Student: The target is tail fiber assembly protein p37 from Yersinia ruckeri: MGNYVWSAQNRVFLAEALLPSYDDAGWNLSDIIKIDDSIYIEFNGNPPVGKQRGVINGMPAWVDLPPPTSGELISSANAEKSRLKSIADSGIEWRQDAVNDGSASDREIADLAAWRKYRVALMRIDTSKAPDIEWPLKPE

The starting minibinder is: LEEMREFAEALAHVVEIVGDEEYERRSEKAIDKIFDLIDAGDFEELEREIDEFKKFLKRVIRKAKEARQ

The predicted pose of the binder on its target:
Amino acid sequence: MGNYVWSAQNRVFLAEALLPSYDDAGWNLSDIIKIDDSIYIEFNGNPPVGKQRGVINGMPAWVDLPPPTSGELISSANAEKSRLKSIADSGIEWRQDAVNDGSASDREIADLAAWRKYRVALMRIDTSKAPDIEWPLKPE
Amino acid sequence: LEEMREFAEALAHVVEIVGDEEYERRSEKAIDKIFDLIDAGDFEELEREIDEFKKFLKRVIRKAKEARQ
Repeated sequence: MGNYVWSAQNRVFLAEALLPSYDDAGWNLSDIIKIDDSIYIEFNGNPPVGKQRGVINGMPAWVDLPPPTSGELISSANAEKSRLKSIADSGIEWRQDAVNDGSASDREIADLAAWRKYRVALMRIDTSKAPDIEWPLKPE
Repeated sequence: LEEMREFAEALAHVVEIVGDEEYERRSEKAIDKIFDLIDAGDFEELEREIDEFKKFLKRVIRKAKEARQ
């Protein structure tokens, strides 16, 4: 493709043809180094699973992803709570319809009660305590 | 034509540094328009579009610096 250089302090590849433009824009180019095209091809692409682009000995390298932040864990827990509530809502609604229609079996009546209890337990979950969350067991 | 392909690839790369989907869309439109004008032989409009492309490229490079700070 094009010829690229590497800037470890900026952690980016820069097109050599555009270096005058980067300089005009005020980029600090004091640490750029010429690299082999194979280095650009390998490290400009999508990271391998579990890795992110980093710098080792002034060169691009694949390094481990950091652990998730507290905010990311809370957001994931909120998404899971919402998903489980949607399942419970659906299970409750059609079983309630069967009760209202007079066609509910004894099993469906028992299941309705179990799903309602489950939904109450779900709504009481404090997701701000992620990842330390004790999820209630879904009814069968 | 090869020069324009090289600049198009370089623009696409610097737009990735910005990480803004609107800039990505604008860069694709600008590149497409230049190659359409080449195909049509409309060299008067092509000259104007190249001038606009250079201005856009300078803006993207400045924006990319801000994104890295």

Tutor: Every structure and outcome here is computed, not measured in an assay.

Student: The first variant changes binder histidine 13 to tyrosine and isoleucine 61 to glutamate. The starting design has no reliable pose, so their contacts are unknown. What is the predicted effect on binding?

Tutor: Decline. The pose stays uncertain, so contacts cannot explain it.

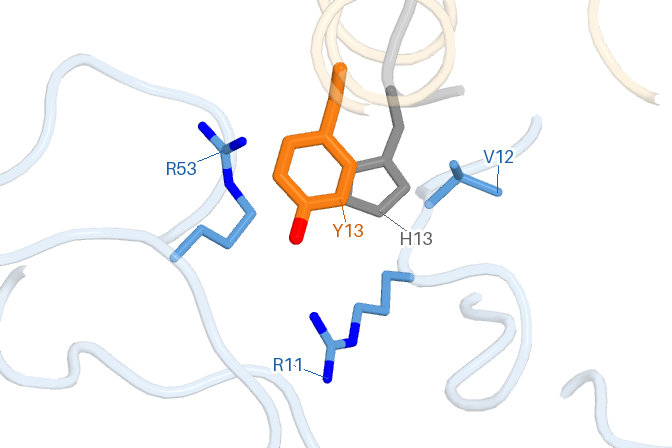
Histidine 13 to tyrosine near target Arg11, Val12 and Arg53, with the old binder overlaid on the new pose, the old side chain gray, the new orange and target residues blue. Here and below, any dashes link polar atoms that lie close in one sampled model; only those that persist from model to model count as bonds in the text.

Student: Is binding predicted to improve with histidine 13 to aspartate and lysine 65 to phenylalanine, again without known contacts?

Tutor: No, it is about the same. Asp13 grazes target Tyr40 and Asn44, and Phe65 rests on target Ala25, Gly26 and Trp27, but the start remains the incumbent.

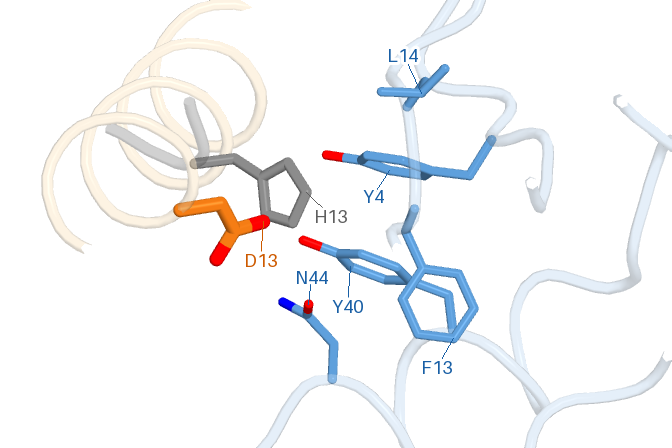
Histidine 13 to aspartate, with target Tyr4, Phe13, Tyr40 and Asn44.

Student: Assume isoleucine 61 to arginine and arginine 68 to methionine. Is binding predicted to drop?

Tutor: Yes. Neither design settles into a dependable pose, so the reason is unclear.

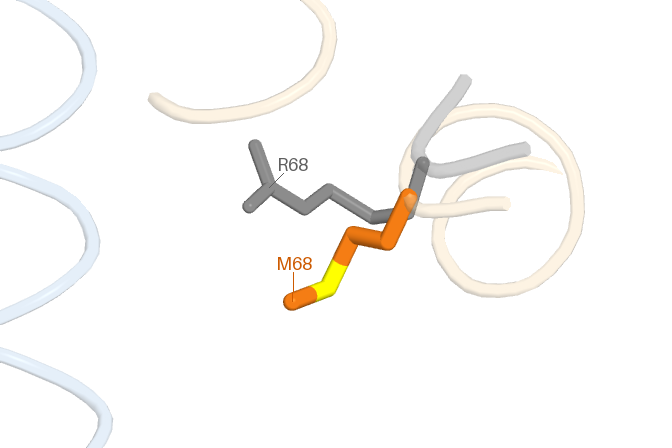
Arginine 68 to methionine, with the old binder overlaid on the new pose and no target residue close enough to draw.

Student: Do phenylalanine 7 to leucine, arginine 62 to tyrosine and arginine 68 to lysine compromise recognition?

Tutor: No, predicted recognition is essentially unaffected, and the placement is still uncertain.

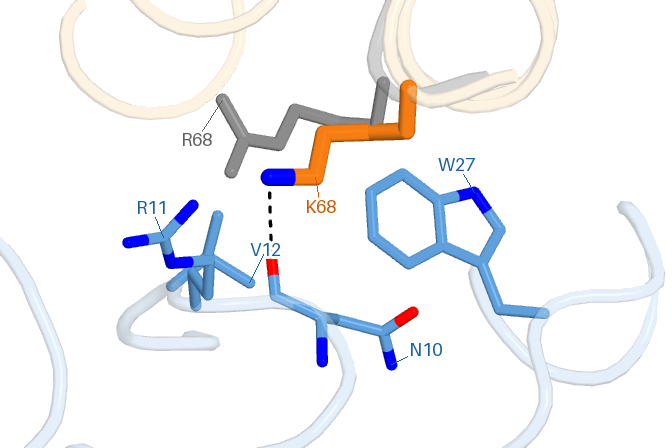
Arginine 68 to lysine, with target Asn10, Arg11, Val12 and Trp27.

Student: What is your forecast for leucine 57 to arginine, isoleucine 61 to tyrosine and lysine 65 to arginine?

Tutor: Decline, again without a trustworthy pose. All three variants replacing Ile61 fare worse, hinting that it matters, though each carries other changes.

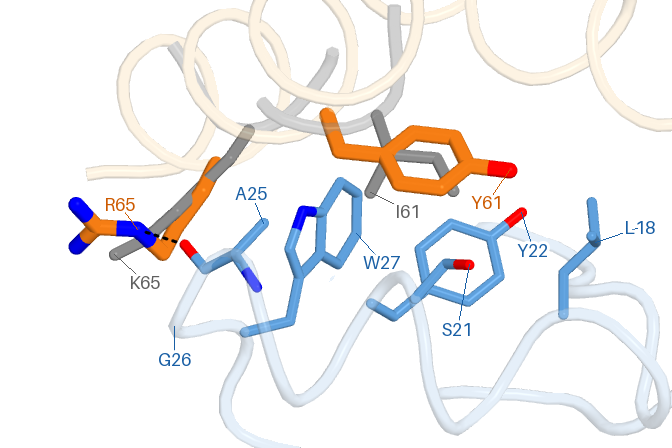
Isoleucine 61 to tyrosine and lysine 65 to arginine, with target Ser21, Tyr22, Ala25 and Trp27.

Student: Is binding expected to be better with valine 14 to methionine and lysine 65 to phenylalanine?

Tutor: Yes, better, and this becomes the incumbent. Met14, in the binder's first helix, lies against target Tyr22 and Trp27. Phe65, in the third, covers target Gly26 and Trp27. They probably bury an aromatic patch together. Phe65 brings no gain when paired with Asp13, which points toward Met14 without isolating it.

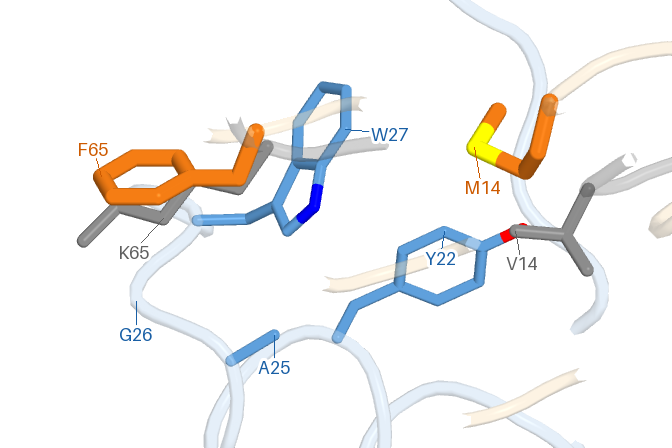
Lysine 65 to phenylalanine and valine 14 to methionine, with target Tyr22, Ala25, Gly26 and Trp27.

Student: Binder Glu6 now touches target Gly2, while His13 brushes target Phe13 and Asn44. With glutamate 6 to valine and histidine 13 to aspartate, is binding predicted to drop?

Tutor: No, it is predicted to rise greatly, and both changes are kept. Val6 sits against target Asn3 and Tyr4, and Asp13 hydrogen bonds to target Tyr40 and Asn44. A compact nonpolar group and a short hydrogen bond acceptor seem to outweigh two costs: binder Glu9 loses its bond to target Tyr4, and binder Glu2 nears the like-charged target Asp37.

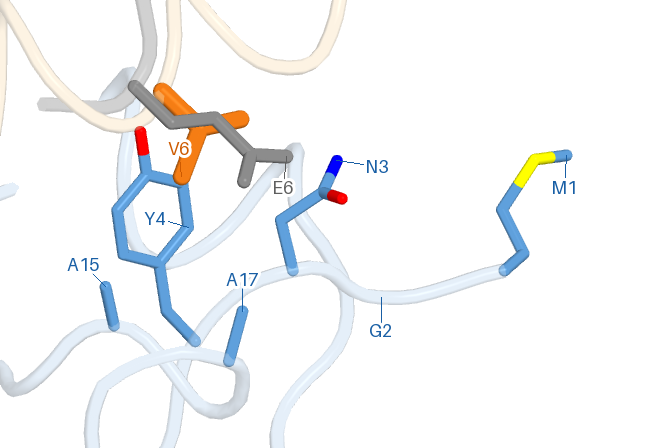
Glutamate 6 to valine, with target Gly2, Asn3, Tyr4 and Ala15.

Student: Binder Phe7 leans on target Leu18. Ile61 contacts target Ser21 and Tyr22, with a backbone hydrogen bond to Trp27. Do phenylalanine 7 to histidine and isoleucine 61 to threonine compromise recognition?

Tutor: Yes, in the prediction. His7 still meets Leu18, and Thr61 keeps Tyr22 and the backbone bond but loses Ser21. Both are more polar, probably a poorer match for these greasy surfaces, even though binder Glu9 regains its bond to target Tyr4.

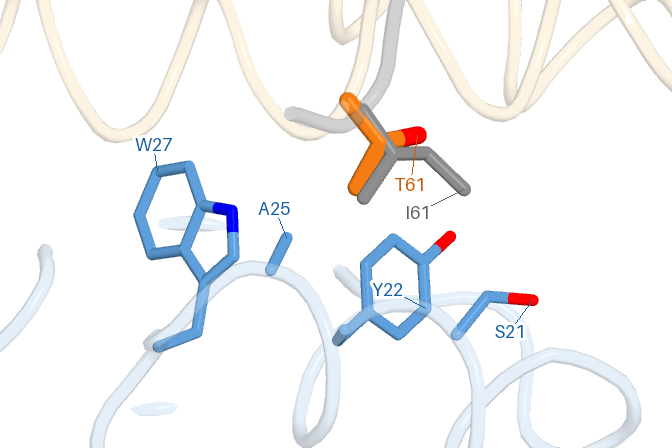
Isoleucine 61 to threonine, with target Ser21, Tyr22, Ala25 and Trp27.

Student: Binder Val6 contacts target Asn3 and Tyr4, and Ala10 just reaches target Ala15, Leu18 and Tyr22. How would you sum up valine 6 to leucine with alanine 10 to lysine?

Tutor: A large predicted decline. Leu6 trades Asn3 for Ala15. Lys10 presses on Ala15, Leu18 and Tyr40, hydrogen bonding to target Tyr40 and the Phe13 backbone, while binder Asp13 loses both its bonds. The long, charged lysine may crowd a tight spot and displace that anchor.

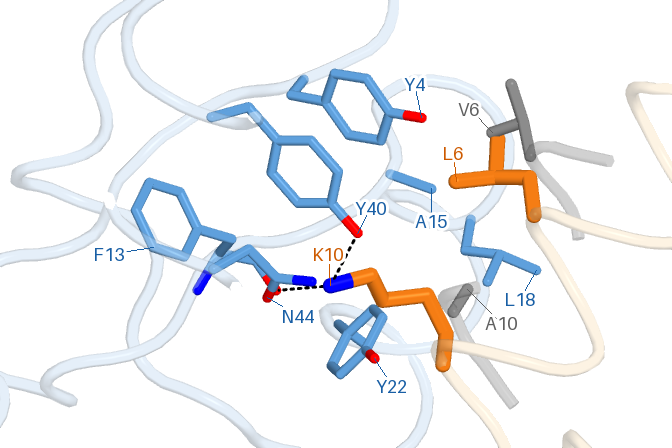
Alanine 10 to lysine and valine 6 to leucine, with target Tyr4, Phe13, Ala15, Leu18 and Tyr40.

Student: Binder Glu3 has no stable contact, Glu9 hydrogen bonds to target Tyr40, and Leu57 touches target Leu18. Do glutamate 3 to aspartate, glutamate 9 to asparagine and leucine 57 to glutamine improve modelled binding?

Tutor: Yes, making a new incumbent. Asn9 hydrogen bonds to target Tyr4 while resting against Tyr40, Gln57 still meets Leu18, and loop residue Asp3 stays free. A short, neutral amide may suit the two tyrosines, but no change is tested alone.

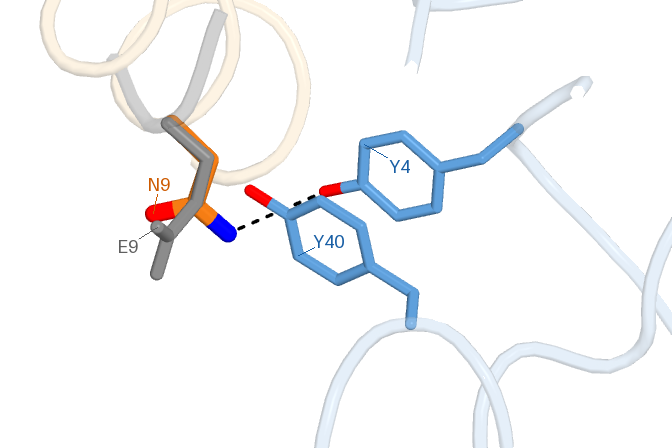
Glutamate 9 to asparagine, with target Tyr4 and Tyr40.

Student: Binder Val6 and Asn9 hold those contacts around target Tyr4, and Lys58 skims target Ser21. Assume valine 6 to leucine, asparagine 9 to lysine and lysine 58 to aspartate. Is binding predicted to drop?

Tutor: Yes, sharply. Leu6 only grazes target Asn3, Ala15 and Ala17, and Lys9 touches Tyr4 without the hydrogen bond. Asp58 bonds to Ser21, and binder Ile17 and Arg68 gain packing, to no avail. Leu6 appears in both steep declines, so it may be too long here, though each also adds a lysine nearby.

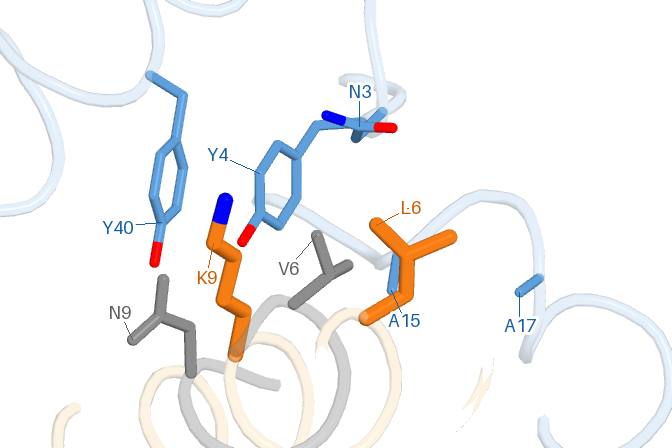
Valine 6 to leucine and asparagine 9 to lysine, with target Asn3, Tyr4, Ala15 and Tyr40.

Student: Binder Asp3 is free, Phe65 covers target Ala25, Gly26 and Trp27, and Arg68 bonds to target Asn10's backbone. Do aspartate 3 to proline, phenylalanine 65 to glutamine and arginine 68 to asparagine compromise recognition?

Tutor: No, it is predicted to hold steady, so the incumbent stays. Pro3 is also free. Gln65 loses Ala25 but bonds to the Gly26 backbone, and Asn68 keeps the Asn10 bond while adding contact with Trp27. These gains may offset the missing ring.

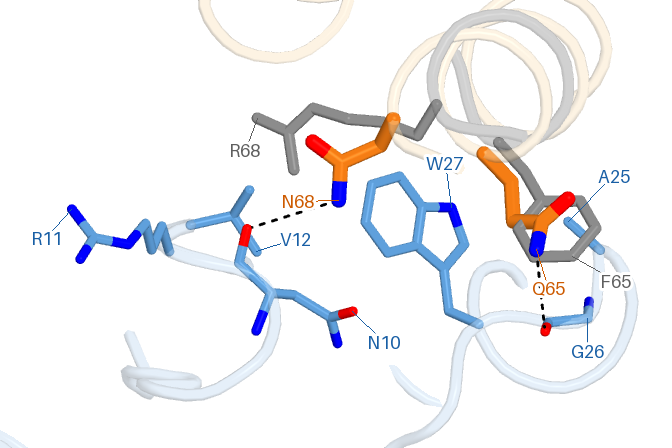
Phenylalanine 65 to glutamine and arginine 68 to asparagine, with target Asn10, Ala25, Gly26 and Trp27.

Student: What effect is predicted for glutamate 16 to lysine and lysine 55 to arginine, where neither old residue keeps a target contact?

Tutor: None. The replacements make no lasting contact either.

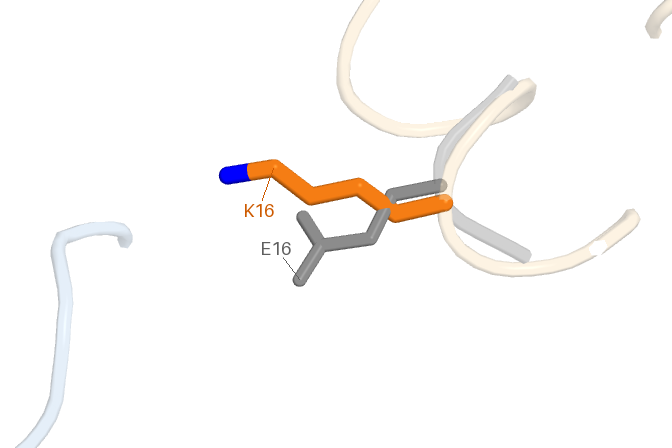
Glutamate 16 to lysine, with no target residue close enough to draw.

Student: Is binding better with glutamate 16 to lysine and arginine 59 to glutamate, another position without a steady partner?

Tutor: No, it is predicted to be about the same. Both stay off the target, which probably makes these charge reversals tolerable.

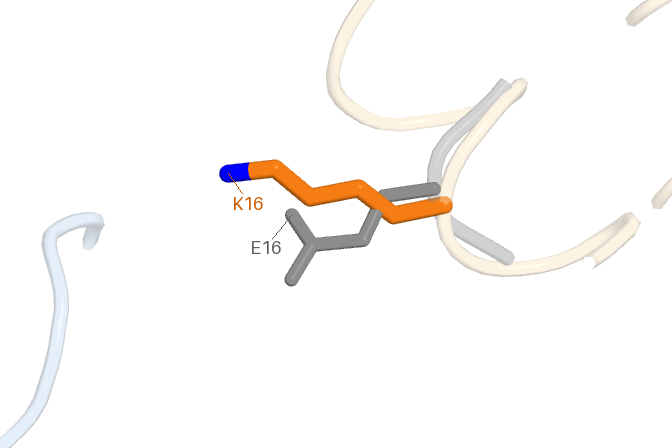
Glutamate 16 to lysine in this pairing, with no target residue within drawing range.

Student: Binder Ala10 lightly meets target Ala15, Leu18 and Tyr22, Lys58 skims Ser21, and Phe65 covers Ala25 through Trp27. With alanine 10 to methionine, lysine 58 to arginine and phenylalanine 65 to arginine, is binding predicted to drop?

Tutor: Yes. Met10 presses on those same target residues plus Tyr4, Phe13 and Leu14. Arg58 still skims Ser21, and Arg65 makes the contacts of the tolerated Gln65. That casts suspicion on Met10: like lysine, it may be too bulky, despite touching more.

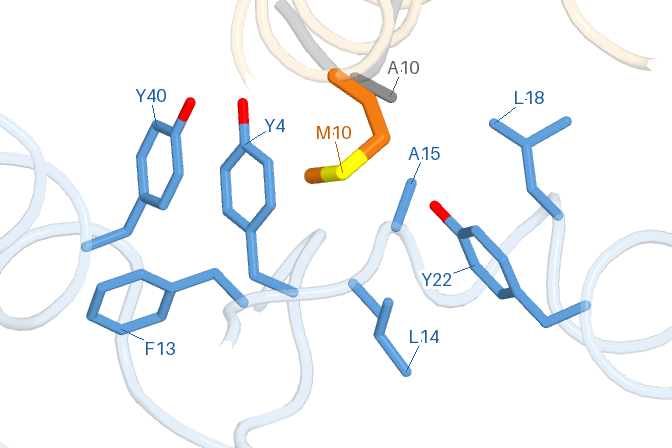
Alanine 10 to methionine, with target Tyr4, Phe13, Leu14, Ala15, Leu18 and Tyr22.

Student: Binder Phe7 contacts target Ala17 and Leu18, while Lys54 has no steady partner. Do phenylalanine 7 to leucine and lysine 54 to leucine compromise recognition?

Tutor: No, modelled recognition is unaffected. Leu54 stays clear, and Leu7 keeps only Leu18, suggesting that hydrophobic contact matters more than a ring.

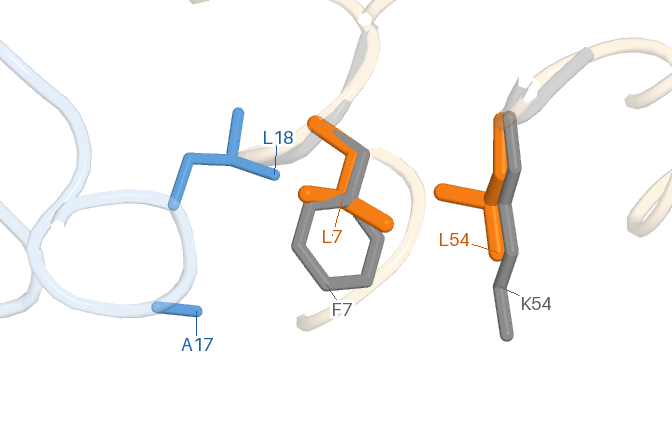
Phenylalanine 7 to leucine and lysine 54 to leucine, with target Ala17 and Leu18.

Student: What verdict describes the predicted effect of alanine 12 to isoleucine and isoleucine 34 to valine, both lacking stable target contacts?

Tutor: None. Neither Ile12 nor Val34, in the binder's second helix, engages the target.

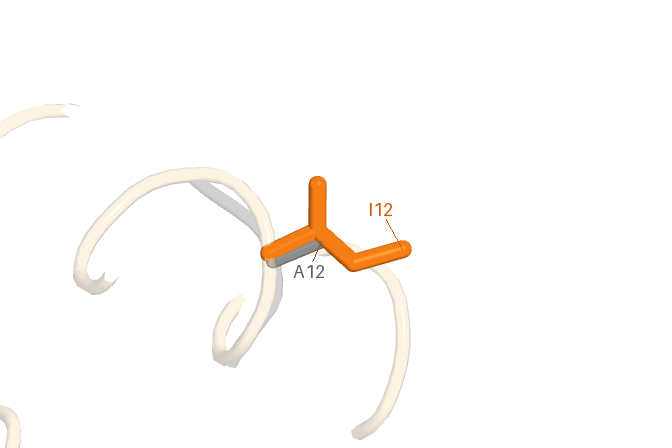
Alanine 12 to isoleucine, with no target residue near enough to draw.

Student: Binder Asp13 bonds to target Tyr40 and Asn44, and Ile17 grazes target Val12 and Trp27. Is predicted binding better with aspartate 13 to glutamate and isoleucine 17 to histidine?

Tutor: No, worse. Glu13 swaps those bonds for one to target Phe13's backbone and a salt bridge with Arg53. His17 rests on Val12, and binder Arg68 gains contact with target Trp27. Glutamate's extra carbon probably overshoots the original partners, though His17 may contribute.

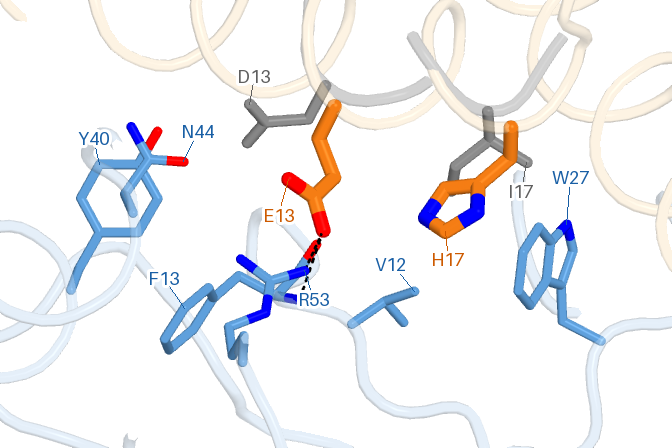
Aspartate 13 to glutamate and isoleucine 17 to histidine, with target Val12, Phe13, Tyr40, Asn44 and Arg53.

Student: Which design is best overall?

Tutor: The incumbent carrying Asp3, Val6, Asn9, Asp13, Met14, Gln57 and Phe65, with a confident pose and far better predicted binding than the start: LEDMRVFANALADMVEIVGDEEYERRSEKAIDKIFDLIDAGDFEELEREIDEFKKFQKRVIRKAFEARQ

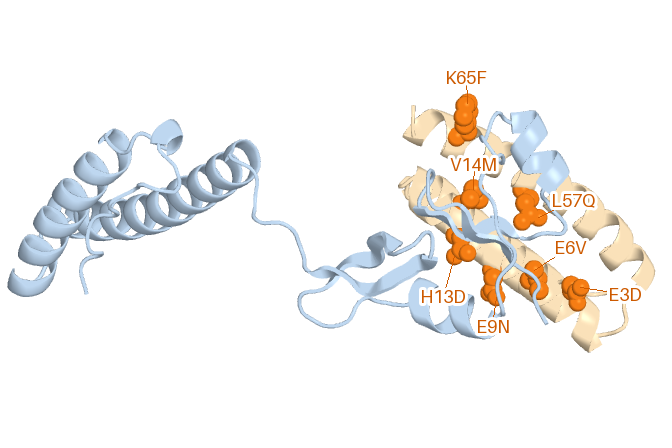
The final complex, with the target pale blue, the binder pale orange and side chains differing from the start as orange spheres.

Student: What does this target want from a binder?

Tutor: The predictions favor an interface built on the binder's first and third helices. The first offers compact Val6 to target Asn3 and Tyr4, hydrophobic Phe7 or Leu7 to Leu18, and Met14 to Tyr22 and Trp27. Its short polar residues supply hydrogen bonds, Asn9 to target Tyr4 and Asp13 to Tyr40 and Asn44.

On the third, Gln57 meets target Leu18, Ile61 fits against Ser21 and Tyr22, Arg62 touches Ala25, Phe65 covers Gly26 and Trp27, and Arg68 bonds to the Asn10 backbone. Glutamine at 65 with asparagine at 68 serves about equally.

Since changes come in groups, individual blame is an inference. Still, the predictions favor keeping Ala10 small, retaining Ile61, and avoiding leucine at 6, histidine at 7, lysine at 9 and glutamate at 13. Around these positions, fit appears to matter more than extra contacts.